Antibody Fv variants against an SRPBCC family protein

Our target is an SRPBCC family protein from Bacteroidota.

Target sequence: MNIETNHQLINANQEEVYNFLMDMNNFKQLFPQDKIDNWESTKENCTMKVKSMGSFGLKRVASTANSLIYLDSYGKTPFKFTLNIFLSEKESNSCETYLVFEGDINPFMKMMIEKPLSDFFNSLVKRLAKIHL

Starting Fv, with VH and VL each numbered sequentially: VH: EVQLVQSGAEVKKPGESLKISCKGSGYIRPFARIAWVRQMPGKGLEWMGMIYLIQGVARYSPSFQGQVTISADKSITTAYLQWSSLKASDTAMYYCARMTVHSGWAMDYWGQGTLVTVSS VL: DIVMTQTPLSSPVTLGQPASISCRSSQSLLWSDGNNYLSWLQQRPGQPPRLLIYKASTRASGVPDRFSGSGAGTDFTLKISRVEAEDVGVYYCMQDLEDTYTFGGGTKVEIK

Structure prediction before any mutation:
Amino acid sequence: MNIETNHQLINANQEEVYNFLMDMNNFKQLFPQDKIDNWESTKENCTMKVKSMGSFGLKRVASTANSLIYLDSYGKTPFKFTLNIFLSEKESNSCETYLVFEGDINPFMKMMIEKPLSDFFNSLVKRLAKIHL
Amino acid sequence: EVQLVQSGAEVKKPGESLKISCKGSGYIRPFARIAWVRQMPGKGLEWMGMIYLIQGVARYSPSFQGQVTISADKSITTAYLQWSSLKASDTAMYYCARMTVHSGWAMDYWGQGTLVTVSS
Amino acid sequence: DIVMTQTPLSSPVTLGQPASISCRSSQSLLWSDGNNYLSWLQQRPGQPPRLLIYKASTRASGVPDRFSGSGAGTDFTLKISRVEAEDVGVYYCMQDLEDTYTFGGGTKVEIK
Repeated sequence: MNIETNHQLINANQEEVYNFLMDMNNFKQLFPQDKIDNWESTKENCTMKVKSMGSFGLKRVASTANSLIYLDSYGKTPFKFTLNIFLSEKESNSCETYLVFEGDINPFMKMMIEKPLSDFFNSLVKRLAKIHL
Repeated sequence: EVQLVQSGAEVKKPGESLKISCKGSGYIRPFARIAWVRQMPGKGLEWMGMIYLIQGVARYSPSFQGQVTISADKSITTAYLQWSSLKASDTAMYYCARMTVHSGWAMDYWGQGTLVTVSS
Repeated sequence: DIVMTQTPLSSPVTLGQPASISCRSSQSLLWSDGNNYLSWLQQRPGQPPRLLIYKASTRASGVPDRFSGSGAGTDFTLKISRVEAEDVGVYYCMQDLEDTYTFGGGTKVEIK
């Protein structure tokens, strides 16, 4: 299953957005607080409980300075996936950001979660755009 | 179709440097990882390490950390395995293999192998 | 690291008869998604390895149905229901659970 979010324009330069996202403690601000519990994080990973889905976690496994952050599924997550955060400079002081998800998800589960998960990731990039960096 | 084509056999002397290649076609660039596997003559398989192709970041087995360099080109179509100074004990067959999340990170496509012979 | 132990070391089999290969891991290969991350590879004489089975029991594309994988946790089995001449070679298990992949020592299958 593949999901690409909308490409979101952020009112911060590429380096500022990259540095913000490189500290995964900052990811808490990107998730809807009314839908998550049991948040734990370090600079390199985070875990939480999503009220409708159960356990969810992300671990940074690689990055390319200012342009790419590569995350894997982590902890007690119910399926294996990758999540890439792409960043590109548009004008001086703005950055285009989007997420690409690829997951190992059976066809039956795909029918149930594809739309909610796509909405969840799109919401993440929209919340990022609202944060003053 | 996914194909991994490795560079040809090498005959080297101890102390020489060597860089062998693994060129892929048909694989998904952002998510593919390339593993390097050693097989010494008459022996089993040993995982040497892997590279996250798009990031250009390598991870190594503890046994091979500092012994070899794994890299990729900027077009992310070719992975490399490199020695700065070969030893006779480096005589082996070397395979590359593709890994993706769709196979649960199993090694689903293999190169044909590169035989490296290091002798005086 | 997860240690993989294969038995037997060698399995001579009469053509057309079944073969069974065992693999044991030093810790559970079960992931939170309910899958066991264990692969089986075949290496025919003079050829590169080939993926047969992943996630303990899923046959890779193009693999004949006479090959089957089973097991969970720490104990896994590869079965060949009717051995053919082309099945001669060495079979390896490999754990795919952690980023430091490890192989079993291999099991040689040969015709008596």

Every structure and every shift in binding here is a computed prediction, unconfirmed by measurement.

Round 1. We begin with VH R29S, in CDR-H1, where the arginine has no lasting contact with the target. The edit is predicted to improve binding greatly, so it becomes the baseline, the design we build on. VH Ser29 hydrogen-bonds to the target's Glu102, and VH Ile54 gains contact with the target's Tyr70. A short hydroxyl side chain probably fits beside this glutamate better than a long, flexible arginine, despite the arginine's complementary charge.

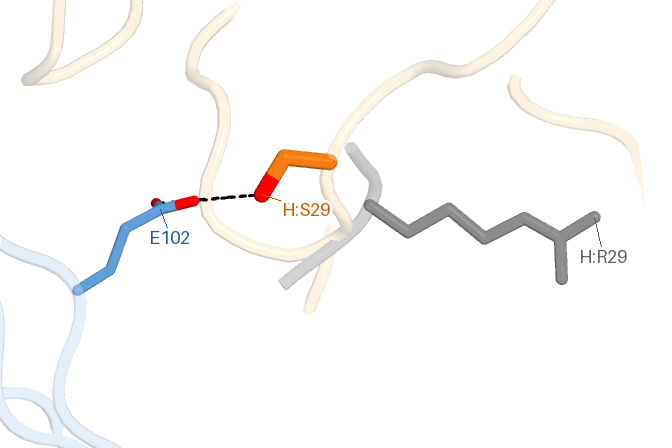
VH R29S near target Glu102, with the old binder overlaid on the new pose, the old side chain gray, the new one orange and the target blue. In every panel, a dashed line is a polar contact in that particular model; only those that persist from model to model count as bonds in the text.

Round 2. Next comes VL Y37W+D96Y. Tyr37, in CDR-L1, rests against the target's Lys80, which Asp96, in CDR-L3, only grazes. The calculation strongly disfavors the pair, and we keep the baseline. Both replacements meet that lysine much as before, but VH Phe31 and Ile54 lose interactions with target Tyr70. The added bulk may shift the whole Fv, though we cannot separate the two edits.

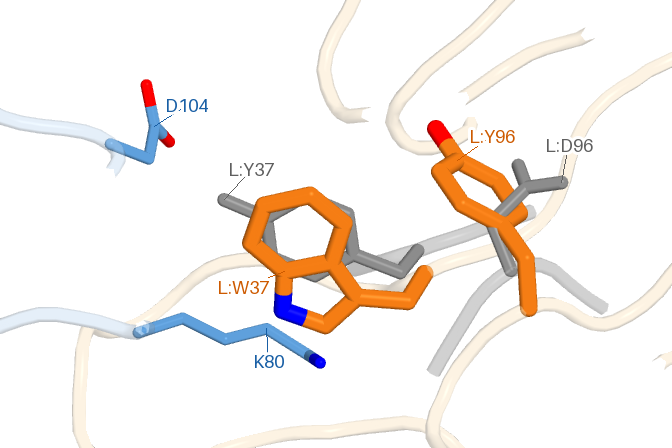
VL Y37W+D96Y near target Lys80 and Asp104, with the old binder overlaid on the new pose.

Round 3. In CDR-H3, VH H102K replaces a histidine that touches and hydrogen-bonds to the target's Glu102. Predicted binding is essentially unchanged, and the baseline stays. The lysine still lies against the glutamate but bonds to target Asn2 instead, plausibly an even trade.

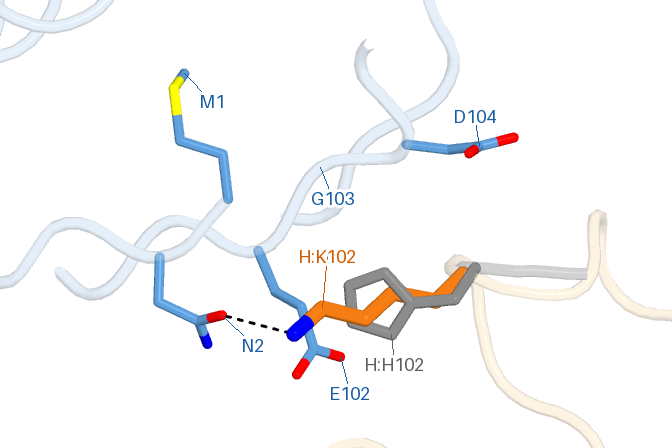
VH H102K with target Asn2, Glu102 and their neighbors.

Round 4. Now consider VH Q55V+H102L. Gln55, in CDR-H2, lies across the target's Ala62, Ser63, Leu68 and Tyr70, while His102 has the bond we just saw. This pair is favored by the calculation and carried forward. VH Val55 gives up the tyrosine contact and gains a backbone hydrogen bond to target Thr64. VH Leu102 stays against target Glu102 without bonding, so the histidine's bond appears dispensable. Either edit could supply the gain.

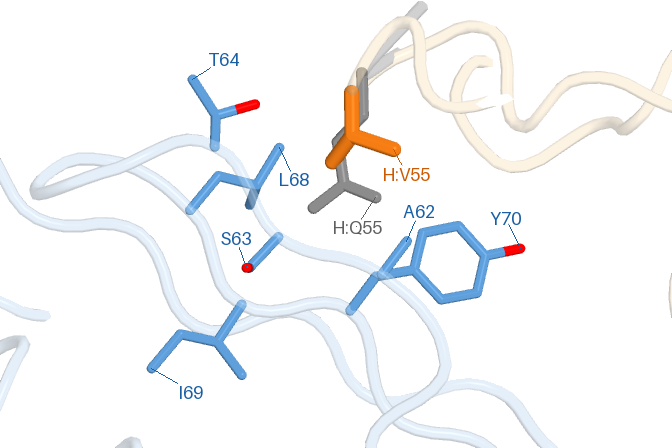
VH Q55V with target Ala62, Ser63, Thr64, Leu68 and Tyr70.

Round 5. VL T100P alters a CDR-L3 threonine that sits clear of the target. The calculation shows no real preference, so we retain the baseline. Proline makes no contact either. VL Asp99 is no longer close to the target's like-charged Asp72, but that relief seems to count for little.

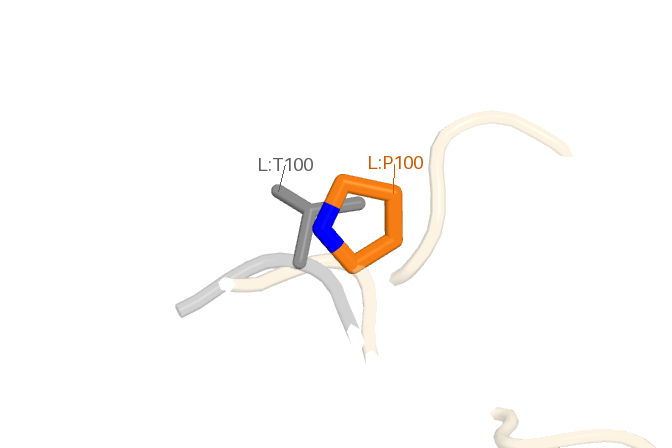
VL T100P, with no target residue near enough to draw.

Round 6. Back in CDR-H2, VH G56S gives a side chain to a glycine that does not engage the target. Binding is predicted to stay about level, and the edit is left behind. The serine finds no partner, which probably explains the indifference.

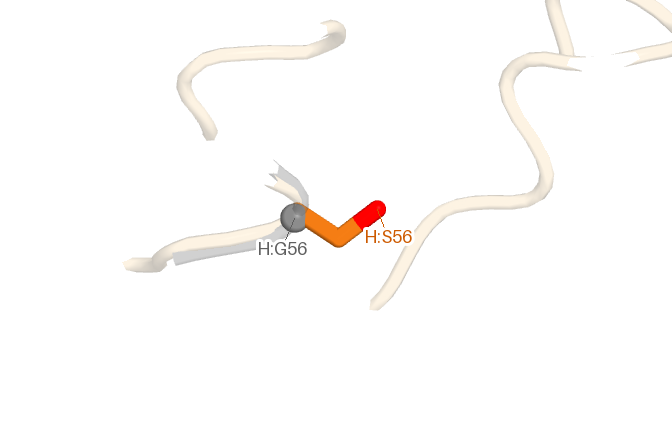
VH G56S, with no target residue within drawing range.

Round 7. What about VH V55Y? The valine touches target Ala62, Ser63 and Leu68, and its backbone bonds to Thr64. The edit is predicted to impair binding severely, so valine stays. The tyrosine reaches further, hydrogen-bonding to target Asn84 and the Ile69 backbone. Yet the Thr64 bond disappears, and VH Ile54 comes away from target Leu68 and Tyr70. The large ring seems to win its contacts by displacing more useful ones.

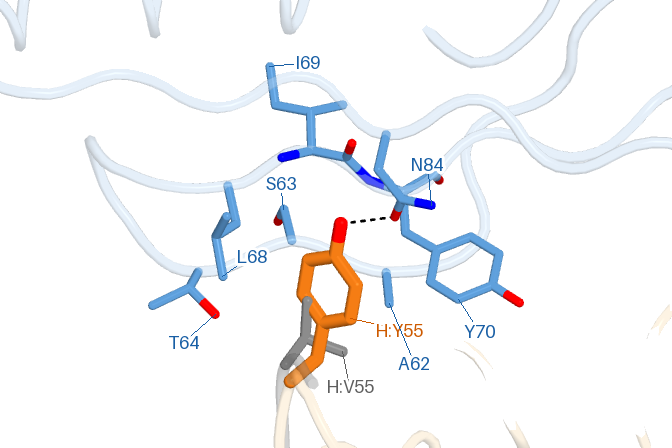
VH V55Y with target Thr64, Leu68, Ile69, Tyr70 and Asn84.

Round 8. We turn to VL W31L+S32W+K55R. In CDR-L1, Trp31 meets target Tyr74 and Lys80, Ser32 meets target Lys76, and both hydrogen-bond to the target's Thr77 backbone. Lys55, in CDR-L2, forms a salt bridge with target Asp104. The set is disfavored by the calculation and dropped. Arginine preserves the bridge, but both Thr77 bonds vanish, and leucine scarcely reaches Lys80. A looser hold on this target loop is the likely cost.

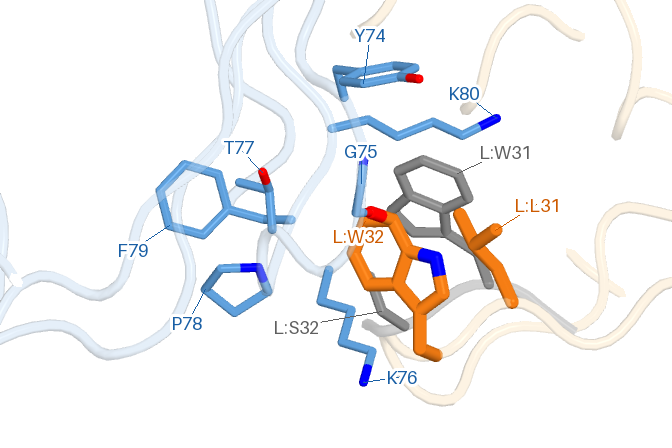
VL W31L+S32W beside target residues Tyr74 through Lys80.

Round 9. In VH I54L+L102G, the isoleucine sits among target Leu68, Tyr70 and Phe86, and the leucine against target Glu102. Together the edits are predicted to impair binding, and the baseline stands. VH Leu54 misses Tyr70, VH Gly102 leaves the glutamate, and VH Ser29 loses its bond there too. Altered branching, the missing side chain or both may loosen the fit against the target's strands.

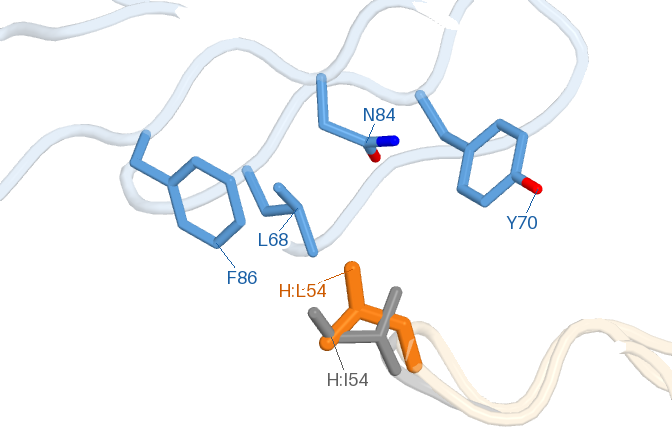
VH I54L with target Leu68, Tyr70, Asn84 and Phe86.

Round 10. Here we combine VH V55A with VL N36S+T100P. The valine contacts target Ala62, Ser63, Thr64 and Leu68; neither VL residue, in CDR-L1 and CDR-L3 respectively, holds the target. The combination is predicted to improve binding and becomes the baseline. VH Ala55 keeps only the backbone bond to Thr64, suggesting that side-chain packing is expendable here. The new VL residues make no contact, though VL Asp99 again parts from target Asp72. Proline alone is neutral in round 5, and the contacts do not settle where the gain comes from.

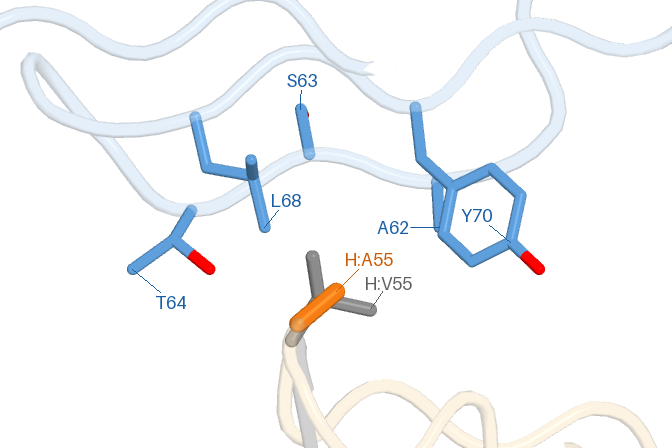
VH V55A with target Ala62, Ser63, Thr64, Leu68 and Tyr70.

Round 11. Take VH Y52K with VL W31I+S32Y. Tyr52, in CDR-H2, covers target Val61, Ala62 and Tyr70, while the VL pair holds the loop around target Thr77. The calculation disfavors this heavily, and we discard it. The lysine loses Ala62, the isoleucine loses target Tyr74, and both Thr77 bonds go. Disturbing two patches at once may explain the size of the drop.

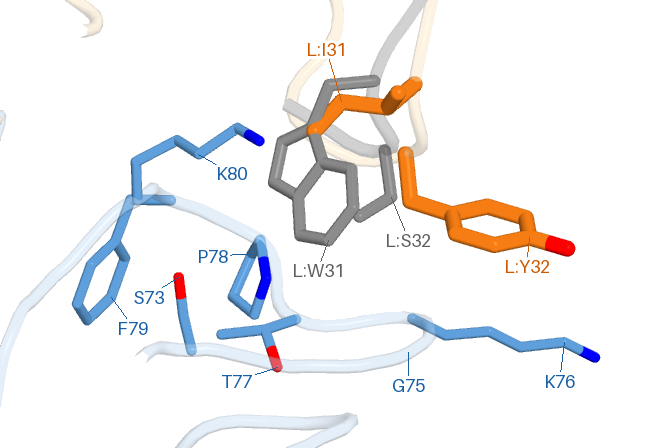
VL W31I+S32Y beside target Ser73 and Gly75 through Lys80.

Round 12. VH R33V replaces the CDR-H1 arginine that forms a salt bridge with target Asp72. This single edit is predicted to impair binding sharply, so arginine remains. Valine loses the bridge and merely brushes target Tyr70, while VL Trp31 shifts from target Tyr74 toward Thr77 and Phe79. Arginine's reach and bulk, perhaps along with its charge, appear to help seat the Fv.

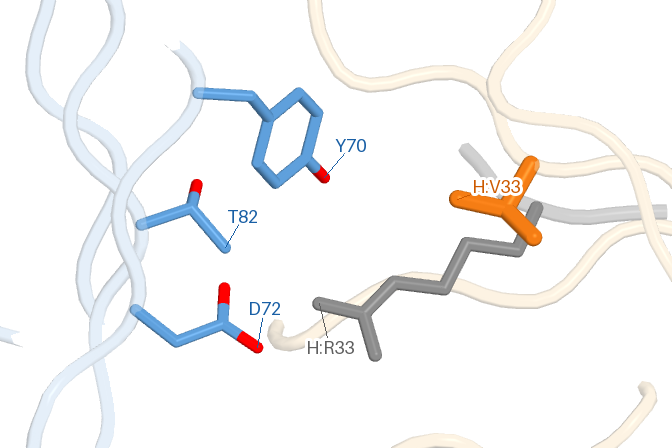
VH R33V with target Tyr70, Asp72 and Thr82.

Round 13. The same arginine changes in VH R33H, alongside VL D33V, whose CDR-L1 aspartate leans on target Pro78. The pair is strongly disfavored by the calculation and set aside. Histidine bonds to target Tyr70 but makes no salt bridge, valine loses contact, and VH Ser29 and Phe31 lose their hydrogen bonds. That fits a need for arginine's length, although the VL edit may contribute.

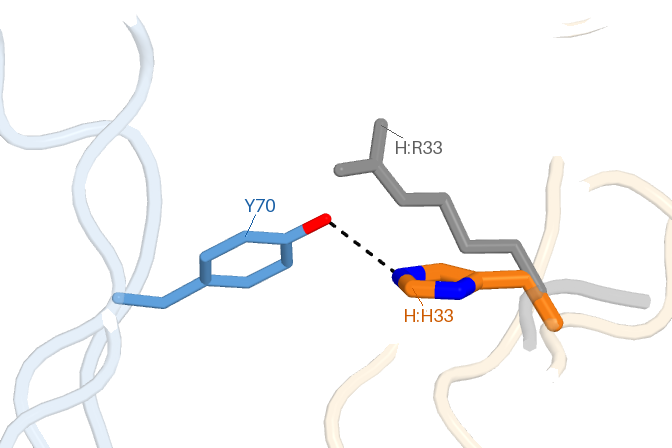
VH R33H near target Tyr70, with the old binder overlaid on the new pose.

Round 14. VH Y52F removes the hydroxyl from the ring covering target Val61, Ala62 and Tyr70. Predicted binding hardly moves, and the baseline holds. Phenylalanine keeps those contacts, and VH Arg59 adds a bond to the target's Val61 backbone. The ring, it seems, matters more than its hydroxyl.

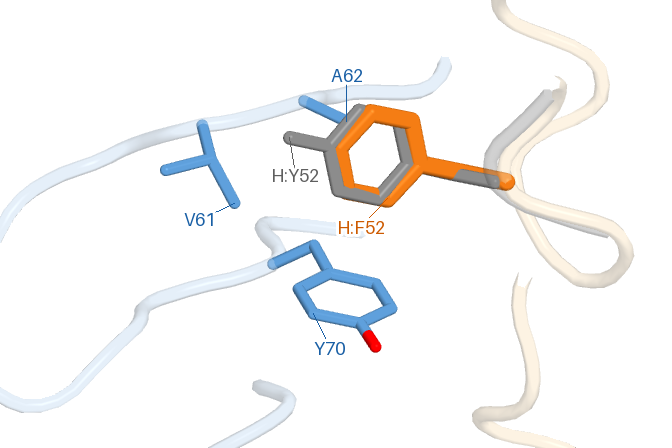
VH Y52F with target Val61, Ala62 and Tyr70.

Round 15. VH W105S shrinks a CDR-H3 tryptophan that lies against target Thr82. The calculation rates the two about equal, and we keep tryptophan. Serine makes no contact, but VH Val101 now reaches Thr82, perhaps compensating. Notice that VH Arg33 also loses its salt bridge, so that bridge alone probably cannot explain round 12.

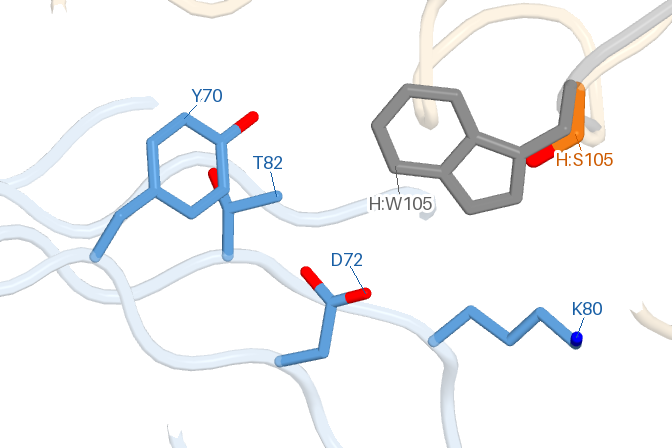
VH W105S with target Tyr70, Asp72, Lys80 and Thr82.

Our best design therefore comes from round 10. It carries VH R29S+Q55A+H102L and VL N36S+T100P, which together are predicted to improve binding greatly over the start, with a confidently modelled interface.

Final sequence: VH: EVQLVQSGAEVKKPGESLKISCKGSGYISPFARIAWVRQMPGKGLEWMGMIYLIAGVARYSPSFQGQVTISADKSITTAYLQWSSLKASDTAMYYCARMTVLSGWAMDYWGQGTLVTVSS VL: DIVMTQTPLSSPVTLGQPASISCRSSQSLLWSDGNSYLSWLQQRPGQPPRLLIYKASTRASGVPDRFSGSGAGTDFTLKISRVEAEDVGVYYCMQDLEDPYTFGGGTKVEIK

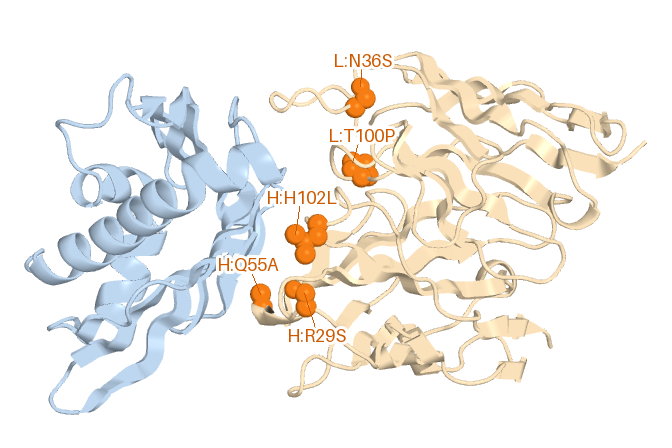
The final complex, with the target pale blue, the binder pale orange and side chains that differ from the start as orange spheres.

So what does this target want? Against its strands, the predictions favor aromatic and aliphatic side chains: VH Phe31, Ile54 and Val101, with either tyrosine or phenylalanine at VH 52. They favor serine at VH 29 bonding to target Glu102, a long arginine at VH 33 near target Asp72, and a small residue at VH 55 whose backbone can reach target Thr64. VH 102 and 105 appear more tolerant.

Along the target's loops, the favored designs keep VL Trp31 and Ser32 bonded to the target's Thr77 backbone, VL Tyr37 against target Lys80, and a positive charge at VL 55 facing target Asp104. The predictions argue against a large ring at VH 55 or a shorter residue at VH 33 and, from combined edits only, against extra bulk near target Lys80, giving up the Thr77 bonds, or pairing leucine at VH 54 with glycine at VH 102.